Swapping residues in a nanobody against a recombinase-family protein

The surface this nanobody covers is mostly helical, with a patch of aromatic and aliphatic side chains bordered by polar and charged ones. It belongs to a resolvase/invertase-type recombinase catalytic domain-containing protein from a Deltaproteobacteria bacterium.

Target sequence: METKKLRVAIFSRLYSKDNLPIPRQKERLREEVWSRGYEIVAEFWEEDLPPDLPLEERRELKRFMTAVWNNALNIDGVFIIDFENLSLISRKEYLNLMIFFEQNDIMVITREGIYCPDEWMAGLSF

Starting nanobody (VHH): QVQLQESGGGLVQAGGSLRLSCAASGSDLSLYAMGWYRQAPGKQREFVAISPFDVSDYAGSVKGRFTISRDNAKNTVYLQMNSLEPEDTAVYYCNVKIKREDYWGQGTQVTVSA

The two are predicted to dock like this:
């Protein structure tokens, strides 16, 4: 029985560490995504960015969102380490990004769970 | 049902400016990302600008000349076009995606004469 591989982009903020250099961090994340049976179609890395970098200056995040909007990636999901790794400060920014994923029918895949747009929106209280 | 209505197009000389508007109705789109595309005769529709929440991004050919903005109280998205060039001549469309499905307005013609 053939099953369709999910097409996934990786988005992650990475920081240099004395005992785990960035290239090895990327390799570990790729292996983690591959082990789940996904096809990696694009990678977006924010390396050693300052924690207070204005959202407008986050070039990789903008490049990712534009590529999704233009259908250049045609992905089923985005893999992130966790929501804190996205490093969005305001609840409005997180809500807007989740709505952006919902608009494009993109699953958010983390180490702790898979968040489908329909299930995520259905879980919002009224 | 979402409906989009563009306006503000017209004829302008090179170096001039226009402001396009896209009024949305049928749904509250205040938290939604929205975009602008354009289509010149005989060409495919091409990306111009996107405005998801507090950020914006542009096609390389219009960066520094075009500015997308929005007025959520009016449920309206704008495209300010400065330093217009003849190659900017096209029908301009605003769009929104809902569940990966694109919704388009009827378009507004922009014509830039040399």
């Amino acid at each position: 029985m053939e099953t369709k591989k999910l097409r996934v982009a990786i988005f992650s903020r990475l920081y240099s560490k004395d005992n785990l250099p960035i290239p090895r961090q990327k390799e570990r994340l790729r292996e983690e995504v591959w082990s789940r049976g996904y096809e990696i179609v694009a990678e977006f890395w924010e390396e050693d960015l300052p924690p207070d970098l204005p959202l407008e200056e986050r070039r990789e995040l903008k490049r990712f969102m534009t590529a999704v909007w233009n259908n250049a990636l045609n992905i089923d999901g985005v893999f992130i380490i966790d929501f804190e790794n996205l490093s969005l400060i305001s609840r409005k920014e997180y809500l807007n990004l989740m709505i952006f994923f919902e608009q494009n029918d993109i699953m958010v895949i983390t180490r702790e769970g898979i968040y489908c747009p329909d299930e995520w929106m259905a879980g919002l209280s009224f | 049902q979402v409906q989009l209505q563009e306006s503000g197009g017209g004829l302008v000389q090179a170096g001039g400016s226009l402001r396009l508007s896209c009024a949305a109705s049928g749904s509250d789109l205040s938290l939604y990302a929205m975009g602008w595309y354009r289509q010149a005769p005989g060409k495919q529709r091409e990306f111009v600008a996107i405005s998801p929440f507090d950020v914006s991004d542009y096609a390389g050919s219009v960066k520094g000349r075009f500015t997308i903005s929005r007025d959520n109280a009016k449920n309206t998205v704008y495209l300010q076009m400065n330093s217009l060039e003849p190659e900017d001549t096209a029908v301009y469309y605003c769009n929104v995606k809902i569940k990966r499905e694109d919704y388009w307005g009827q378009g507004t013609q922009v014509t830039v004469s040399a």

Numbering runs sequentially along each chain, without an antibody scheme. Every structure here is predicted, and every verdict on binding is computed from those structures rather than measured.

At the start, the binder's CDR1 lies against target W69, I99, F100 and Q103. CDR2 covers target L55, M65, N96 and L97, framework residues meet target T66, W69 and N70, and CDR3 hydrogen-bonds around target W69 and Q103. Each trial swaps binder residues in the baseline, the best design so far, which is initially the starting nanobody.

1. With A33V, in CDR1, the nanobody is predicted to bind the target worse. Like alanine, valine touches target W69 and F100 and makes a backbone hydrogen bond to target Q103. Binder K97 gains a bond to the backbone of target V68, but binder F53 loses target M65 and L97. The branched side chain may be too bulky here, nudging CDR2 off its hydrophobic patch. A33 stays.

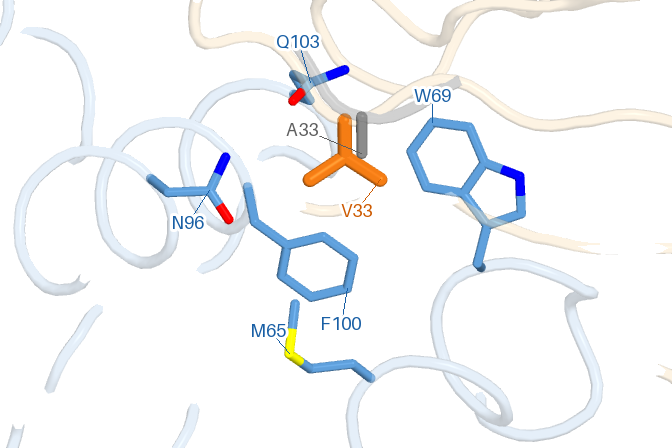
A33V near target W69, F100 and Q103, with the old side chain gray, the new one orange and target residues blue. Dashes in these pictures mark polar contacts in a single prediction; the text follows the consensus of the predictions, so the two can differ.

2. V55L/D57R, in CDR2, leaves the binder neither more nor less potent in the prediction. Leucine shifts from target L55 to target K62 and M65. Arginine gives up aspartate's hydrogen bond to target T66 and brings a positive charge close to target K62. New contacts elsewhere, including binder F53 with target F100, may offset those costs. Neither swap is kept.

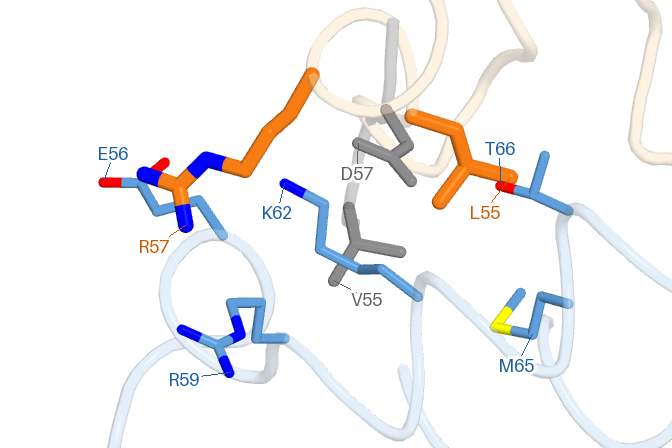
V55L/D57R near target K62, M65 and T66, with the old binder laid onto the new pose.

3. Should L31P be made in CDR1, recognition of the target is expected to stay about the same. Leucine rests against target I99, whereas proline only grazes target N96 and I99. The salt bridges from binder D54 to target K92 and binder K99 to target E102 also disappear, so none of these contacts seems essential. The baseline stands.

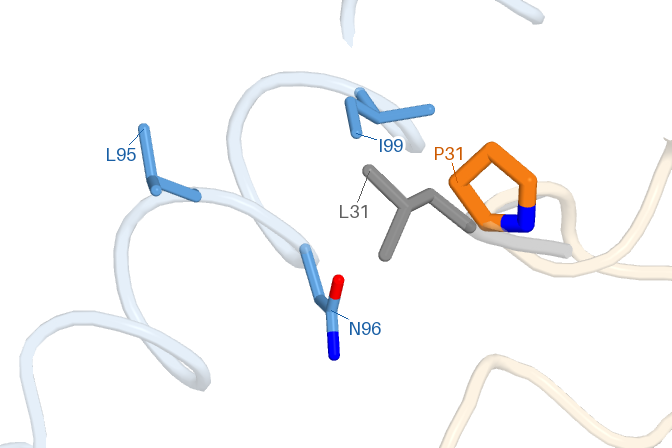
L31P beside target L95, N96 and I99.

4. The expected effect of A33G on affinity is negligible. Glycine keeps the backbone bond to target Q103 but loses the methyl group that touched target W69 and F100. Binder P52 now reaches target F100, perhaps compensating. Together with trial 1, this suggests that the position tolerates shrinking better than growing. Alanine remains.

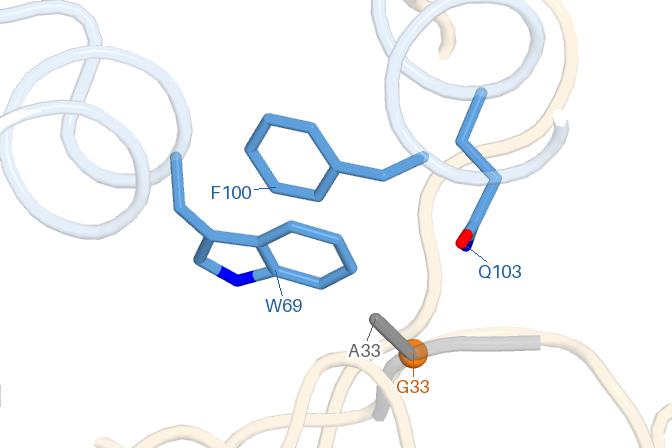
A33G beside target W69, F100 and Q103.

5. Comparing G35D/R100T with the baseline, predicted binding favors the baseline by a wide margin. The variant has no reliably modelled placement, so its contacts cannot be read. In the baseline, CDR1's G35 skims target W69, while CDR3's R100 hydrogen-bonds to the backbone of target I75, Q103, N104 and D105. A carboxylate crowded beside the tryptophan could be costly, but the two swaps cannot be separated. Both are dropped.

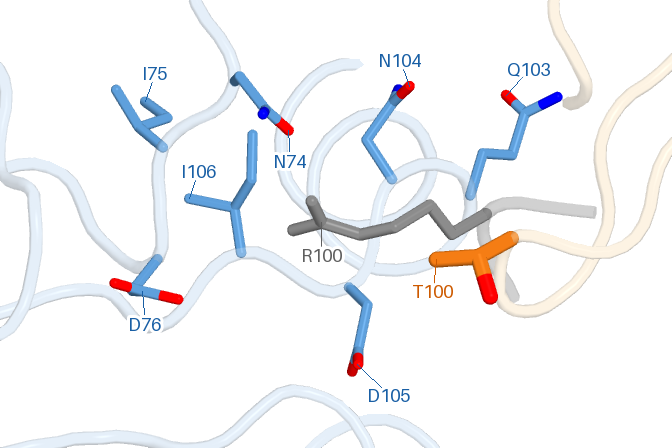
R100T near target I75, Q103, N104 and D105.

6. With K97M, in CDR3, the nanobody is predicted to bind far worse, and the complex cannot be modelled with confidence. Lysine lies along target W69 and hydrogen-bonds to that residue's backbone and to target N71, while its own backbone bonds to target Q103. Methionine offers similar length without the amino group, suggesting that the polar tip is what this site needs. K97 stays.

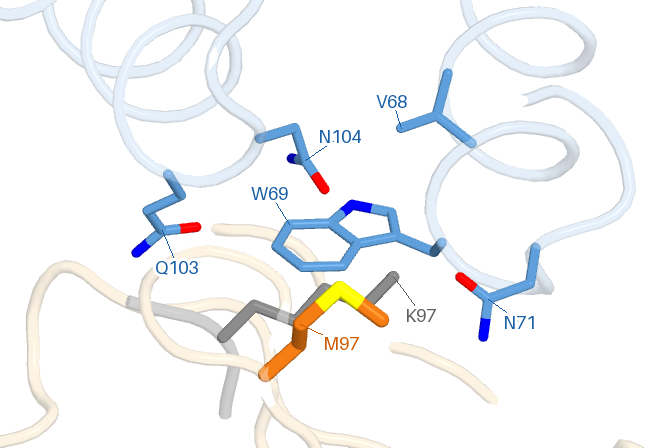
K97M near target W69, N71 and Q103.

7. L31N/V55I makes the binder more potent in the prediction. In CDR1, asparagine trades leucine's contact with target I99 for a light brush with target N96 and I99. In CDR2, isoleucine keeps target L55 and extends to target E56, while binder P52 gains target F100. A snugger CDR2 or a more polar CDR1 edge could be responsible, and this trial cannot say which. The pair enters the baseline.

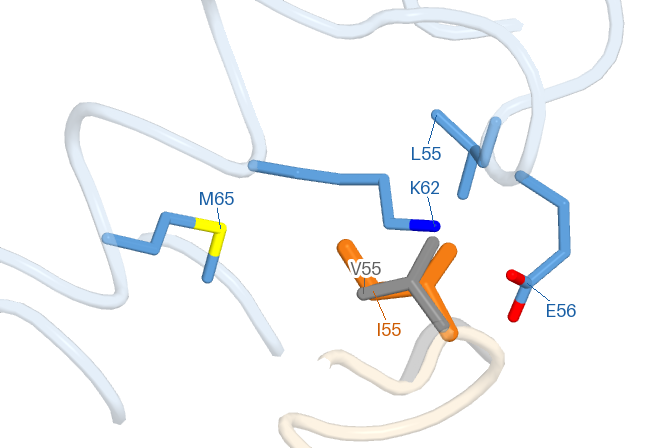
V55I among target L55, E56, K62 and M65.

8. Should S56T be made in CDR2, predicted recognition continues essentially unaltered. Threonine preserves serine's backbone hydrogen bonds to target E56 and K62 and adds a side-chain bond to target E56. That extra bond may be worth little because water competes for such polar groups. Serine is retained.

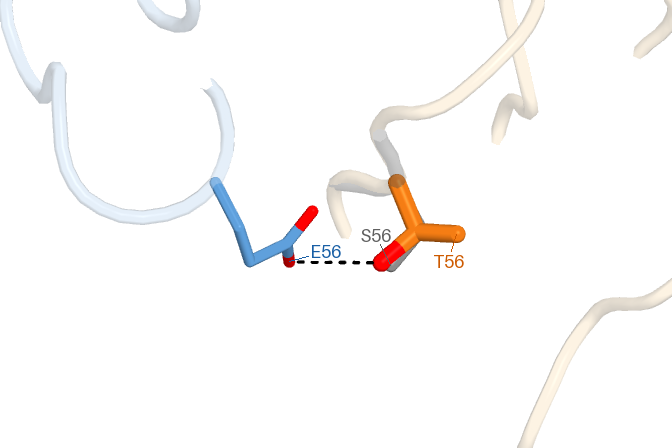
S56T beside target E56.

9. No real effect on affinity is expected from N31Q. The longer glutamine settles against target I99, which asparagine only brushes, and binder S56 gains a hydrogen bond to target E56. As in trial 3, the closeness of the contact with target I99 seems to matter little. N31 stays.

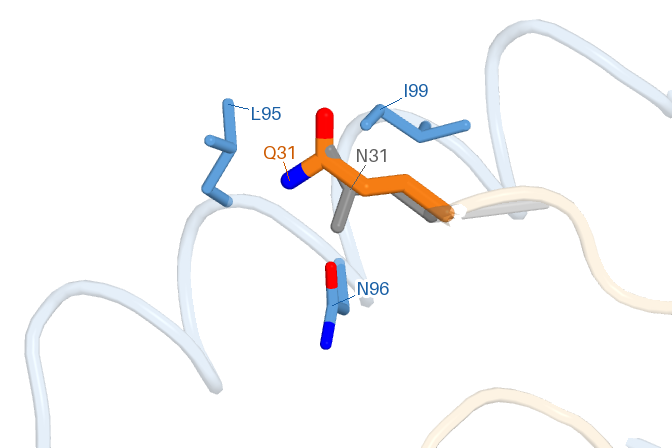
N31Q beside target L95, N96 and I99.

10. R100E/D102N, in CDR3, ties with the baseline in predicted binding. Glutamate loses arginine's hydrogen bonds and puts a negative charge beside target D105, while asparagine gives up aspartate's faint contact with target N71. New bonds from binder Y37 to target W69 and binder K97 to target N104 may compensate. Arginine at binder position 100 appears replaceable, although neither swap is kept.

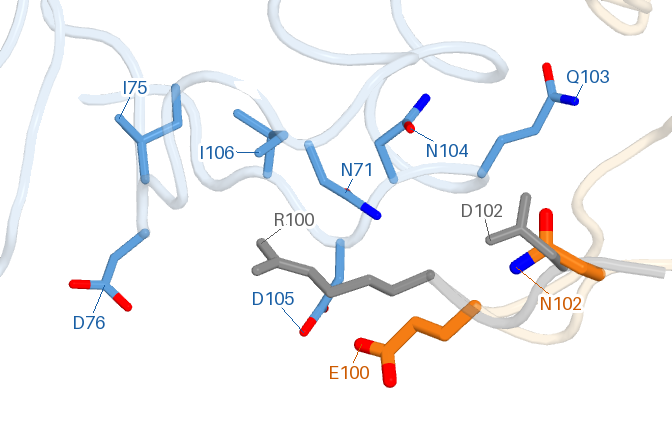
R100E/D102N near target N71, Q103, N104 and D105.

11. With Y32S/R100H, the nanobody is predicted to bind far worse. In CDR1, serine replaces an aromatic ring lying across target I99 and Q103 with a hydrogen bond to Q103. Histidine exchanges arginine's bonds to the target backbone for contact with target D105. Binder K97 also loses its bond to target N71, and binder K99 its salt bridge to target D118. Since trial 10 tolerates losing the arginine, the missing ring is a reasonable suspect, though histidine may contribute. Both swaps are dropped.

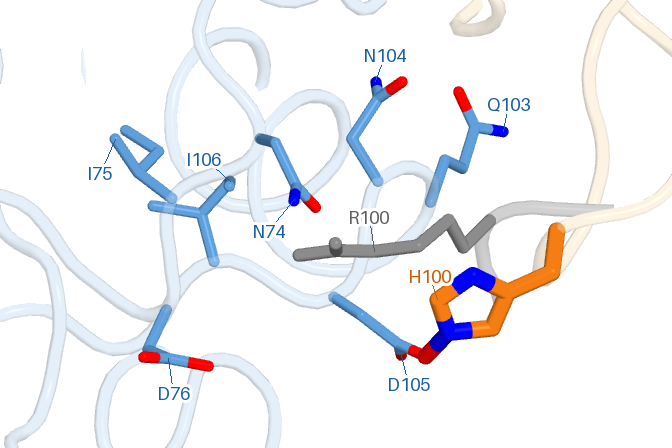
R100H near target I75, Q103, N104 and D105.

12. R100G renders the binder more potent in the prediction. Glycine keeps only the main-chain hydrogen bond with target Q103, giving up arginine's bonds to the backbone of target I75, N104 and D105. Binder N95 regains a bond to target W69, while binder K99 loses its salt bridge to target D118. Glycine can adopt backbone angles that strain other residues, so it may let CDR3 settle more comfortably, an option that threonine, glutamate and histidine would not offer. G100 joins the baseline.

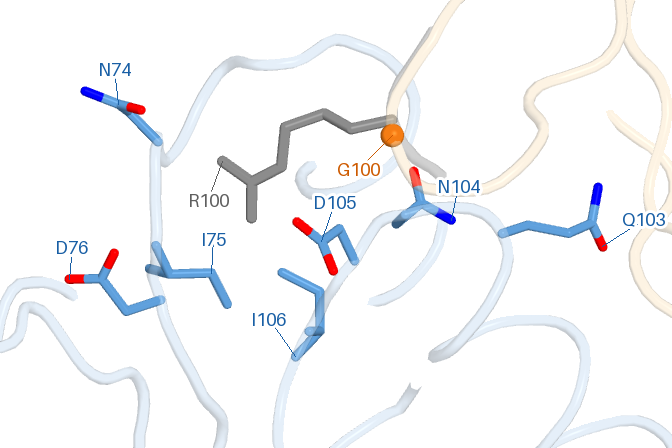
R100G near target I75, Q103, N104 and D105.

13. Should D102R be made, recognition of the target is predicted to improve. Aspartate hardly reaches target N71, whereas the longer arginine hydrogen-bonds to the backbone of target W69. Binder K97 gains a bond to the backbone of target V68 and contact with target N104, although it eases away from target Q103 and binder Y37 leaves target W69. Backbone carbonyls near the end of a helix welcome positive hydrogen-bond donors, which may explain the gain. R102 is carried forward.

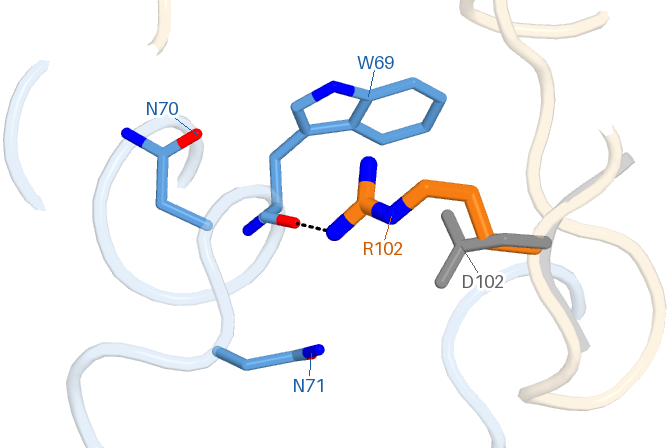
D102R beside target W69, N70 and N71.

14. The expected effect of I55V/S56T on affinity is close to none. In the current baseline, isoleucine touches target L55 and M65, and valine keeps only L55. Threonine preserves the backbone bonds to target E56 and K62, while binder N95 loses its bond to target W69. This tolerance of valine cautions against crediting isoleucine alone for trial 7. The baseline stands.

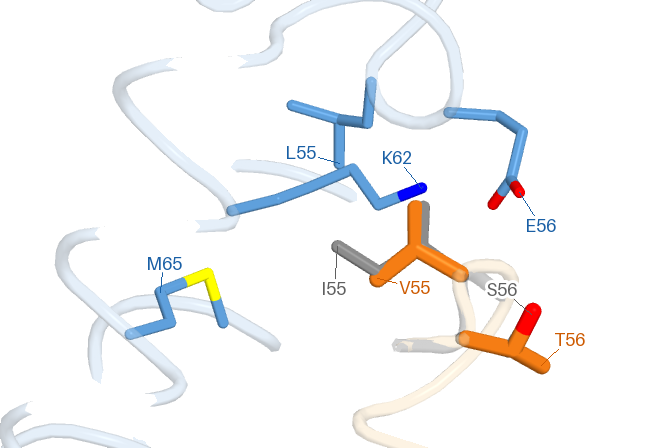
I55V/S56T among target L55, E56, K62 and M65.

15. M34Y, in CDR1, draws level with the baseline in predicted binding. Both residues make only glancing contact with target W69, though binder K97 recovers contact with target Q103. This position usually points into a nanobody's core, which could explain why a larger ring adds nothing at the interface. Methionine stays.

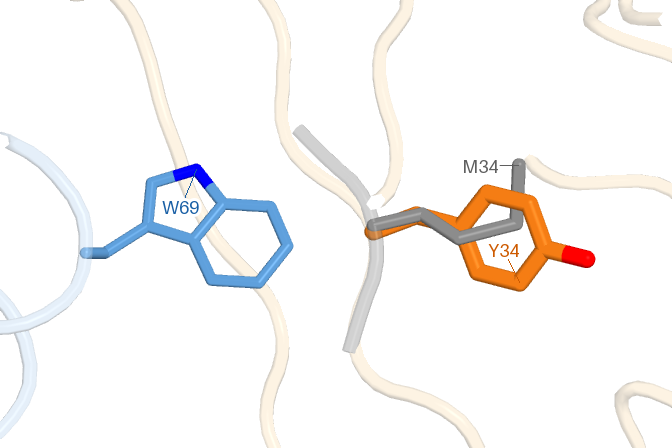
M34Y near target W69.

16. With P52W/I98M, the nanobody is predicted to bind about as well as before. In CDR2, proline touches target M65 and F100. Tryptophan adds target L55, N96 and L97, plus a hydrogen bond to the backbone of N96. However, binder F53 leaves target M65 and gains target K92 and E93, and binder N95 loses its bond to target W69. The tryptophan may largely be taking over surface that was already covered. In CDR3, methionine skims target Q103 just as isoleucine does. Neither swap is kept.

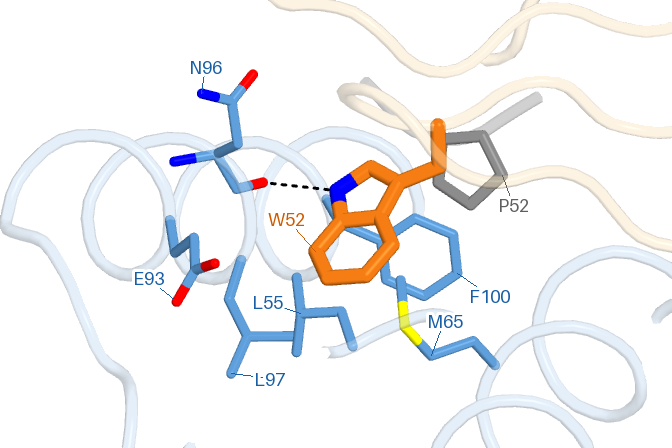
P52W among target L55, M65, N96, L97 and F100.

17. S56T, now alone on the updated baseline, makes the binder neither more nor less potent in the prediction. As in trial 8, the backbone bonds to target E56 and K62 persist and a side-chain bond to E56 appears. The main chain seems to do the useful work here, and serine remains.

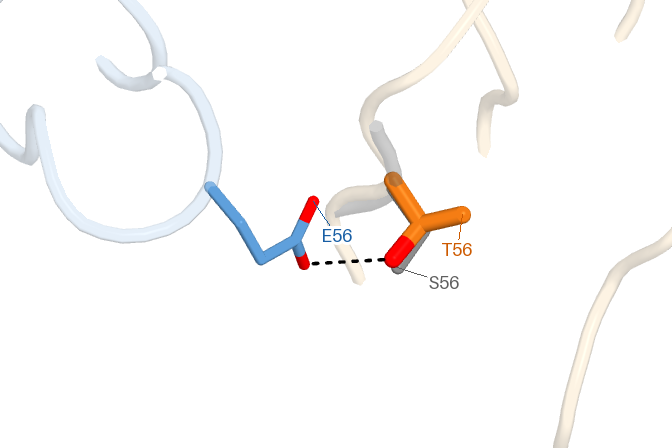
S56T next to target E56.

18. Should I98M be made alone, recognition is expected to remain much the same. Either side chain sits at the fringe of target Q103, and binder K97 picks up contact with that residue. One hydrophobic residue seems as good as the other in so peripheral a spot. Isoleucine stays.

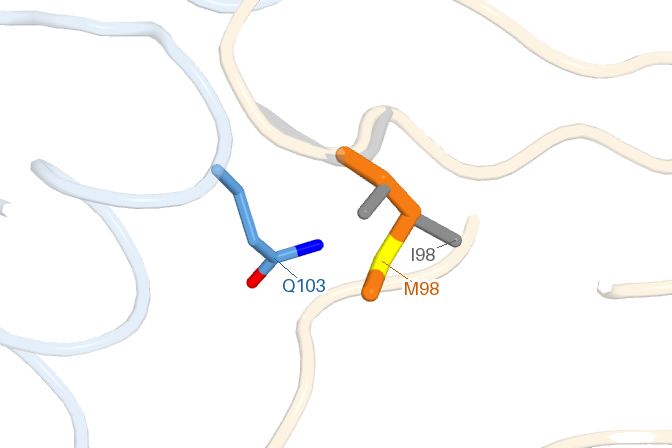
I98M near target Q103.

19. The predicted effect of Y32F/K97S on affinity is detrimental. Phenylalanine keeps tyrosine's contacts with target I99 and Q103. Serine still touches target W69 and keeps the backbone bond to target Q103, but loses lysine's hydrogen bonds to target N71 and N104 and to the backbone of target V68 and W69. Binder N95 also loses its bond to target W69. In light of trial 6, the missing lysine is the likelier cause, though this pair does not isolate it. Both swaps are dropped.

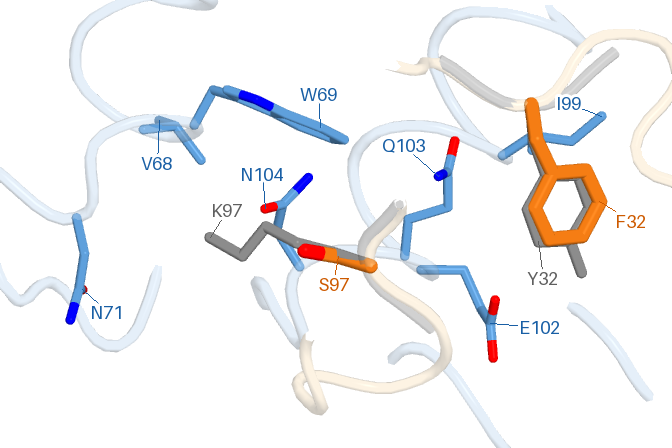
Y32F/K97S near target V68, W69, N71, I99, Q103 and N104.

The best design overall carries L31N/V55I/R100G/D102R. It is predicted to bind far better than the starting nanobody, and its interface is modelled with confidence.

Final nanobody: QVQLQESGGGLVQAGGSLRLSCAASGSDLSNYAMGWYRQAPGKQREFVAISPFDISDYAGSVKGRFTISRDNAKNTVYLQMNSLEPEDTAVYYCNVKIKGERYWGQGTQVTVSA

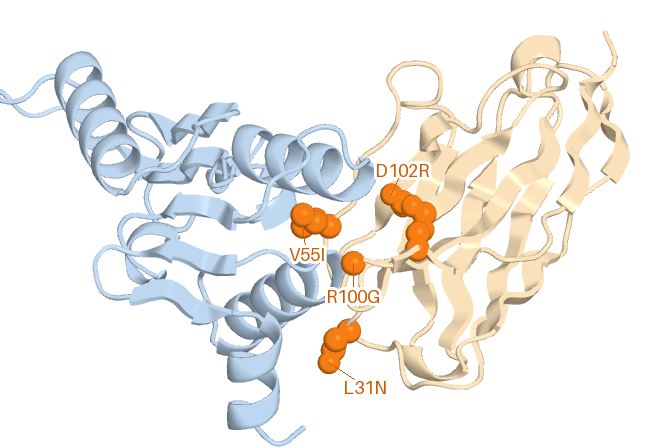
The final complex, with the target pale blue, the binder pale orange and side chains that differ from the start shown as orange spheres.

The predictions favor a binder built around target W69 and Q103. In CDR3, they favor lysine at position 97, lying along the tryptophan and donating hydrogen bonds at its tip, and arginine at 102, reaching the tryptophan's backbone. Glycine is preferred at binder position 100, where it and K99 pair with target Q103 through the main chain.

In CDR1, the predictions favor a small residue at 33 and, less certainly, an aromatic ring at 32 over target I99 and Q103. Binder P52, F53 and I55 supply hydrophobic cover for target L55, M65, L97 and F100. Binder F47 and I50 also lie against target W69, but like F53 they are never swapped, so their importance is untested. Binder positions 31, 34, 56 and 98 look tolerant of the alternatives tried.

The predictions argue against branched bulk at binder position 33 and against removing the lysine at 97. G35D/R100T and Y32S/R100H are also best avoided, though the blame within each pair is unresolved. Extra contacts alone are no dependable guide on this surface, where an added hydrogen bond or a larger ring often leaves predicted binding unchanged.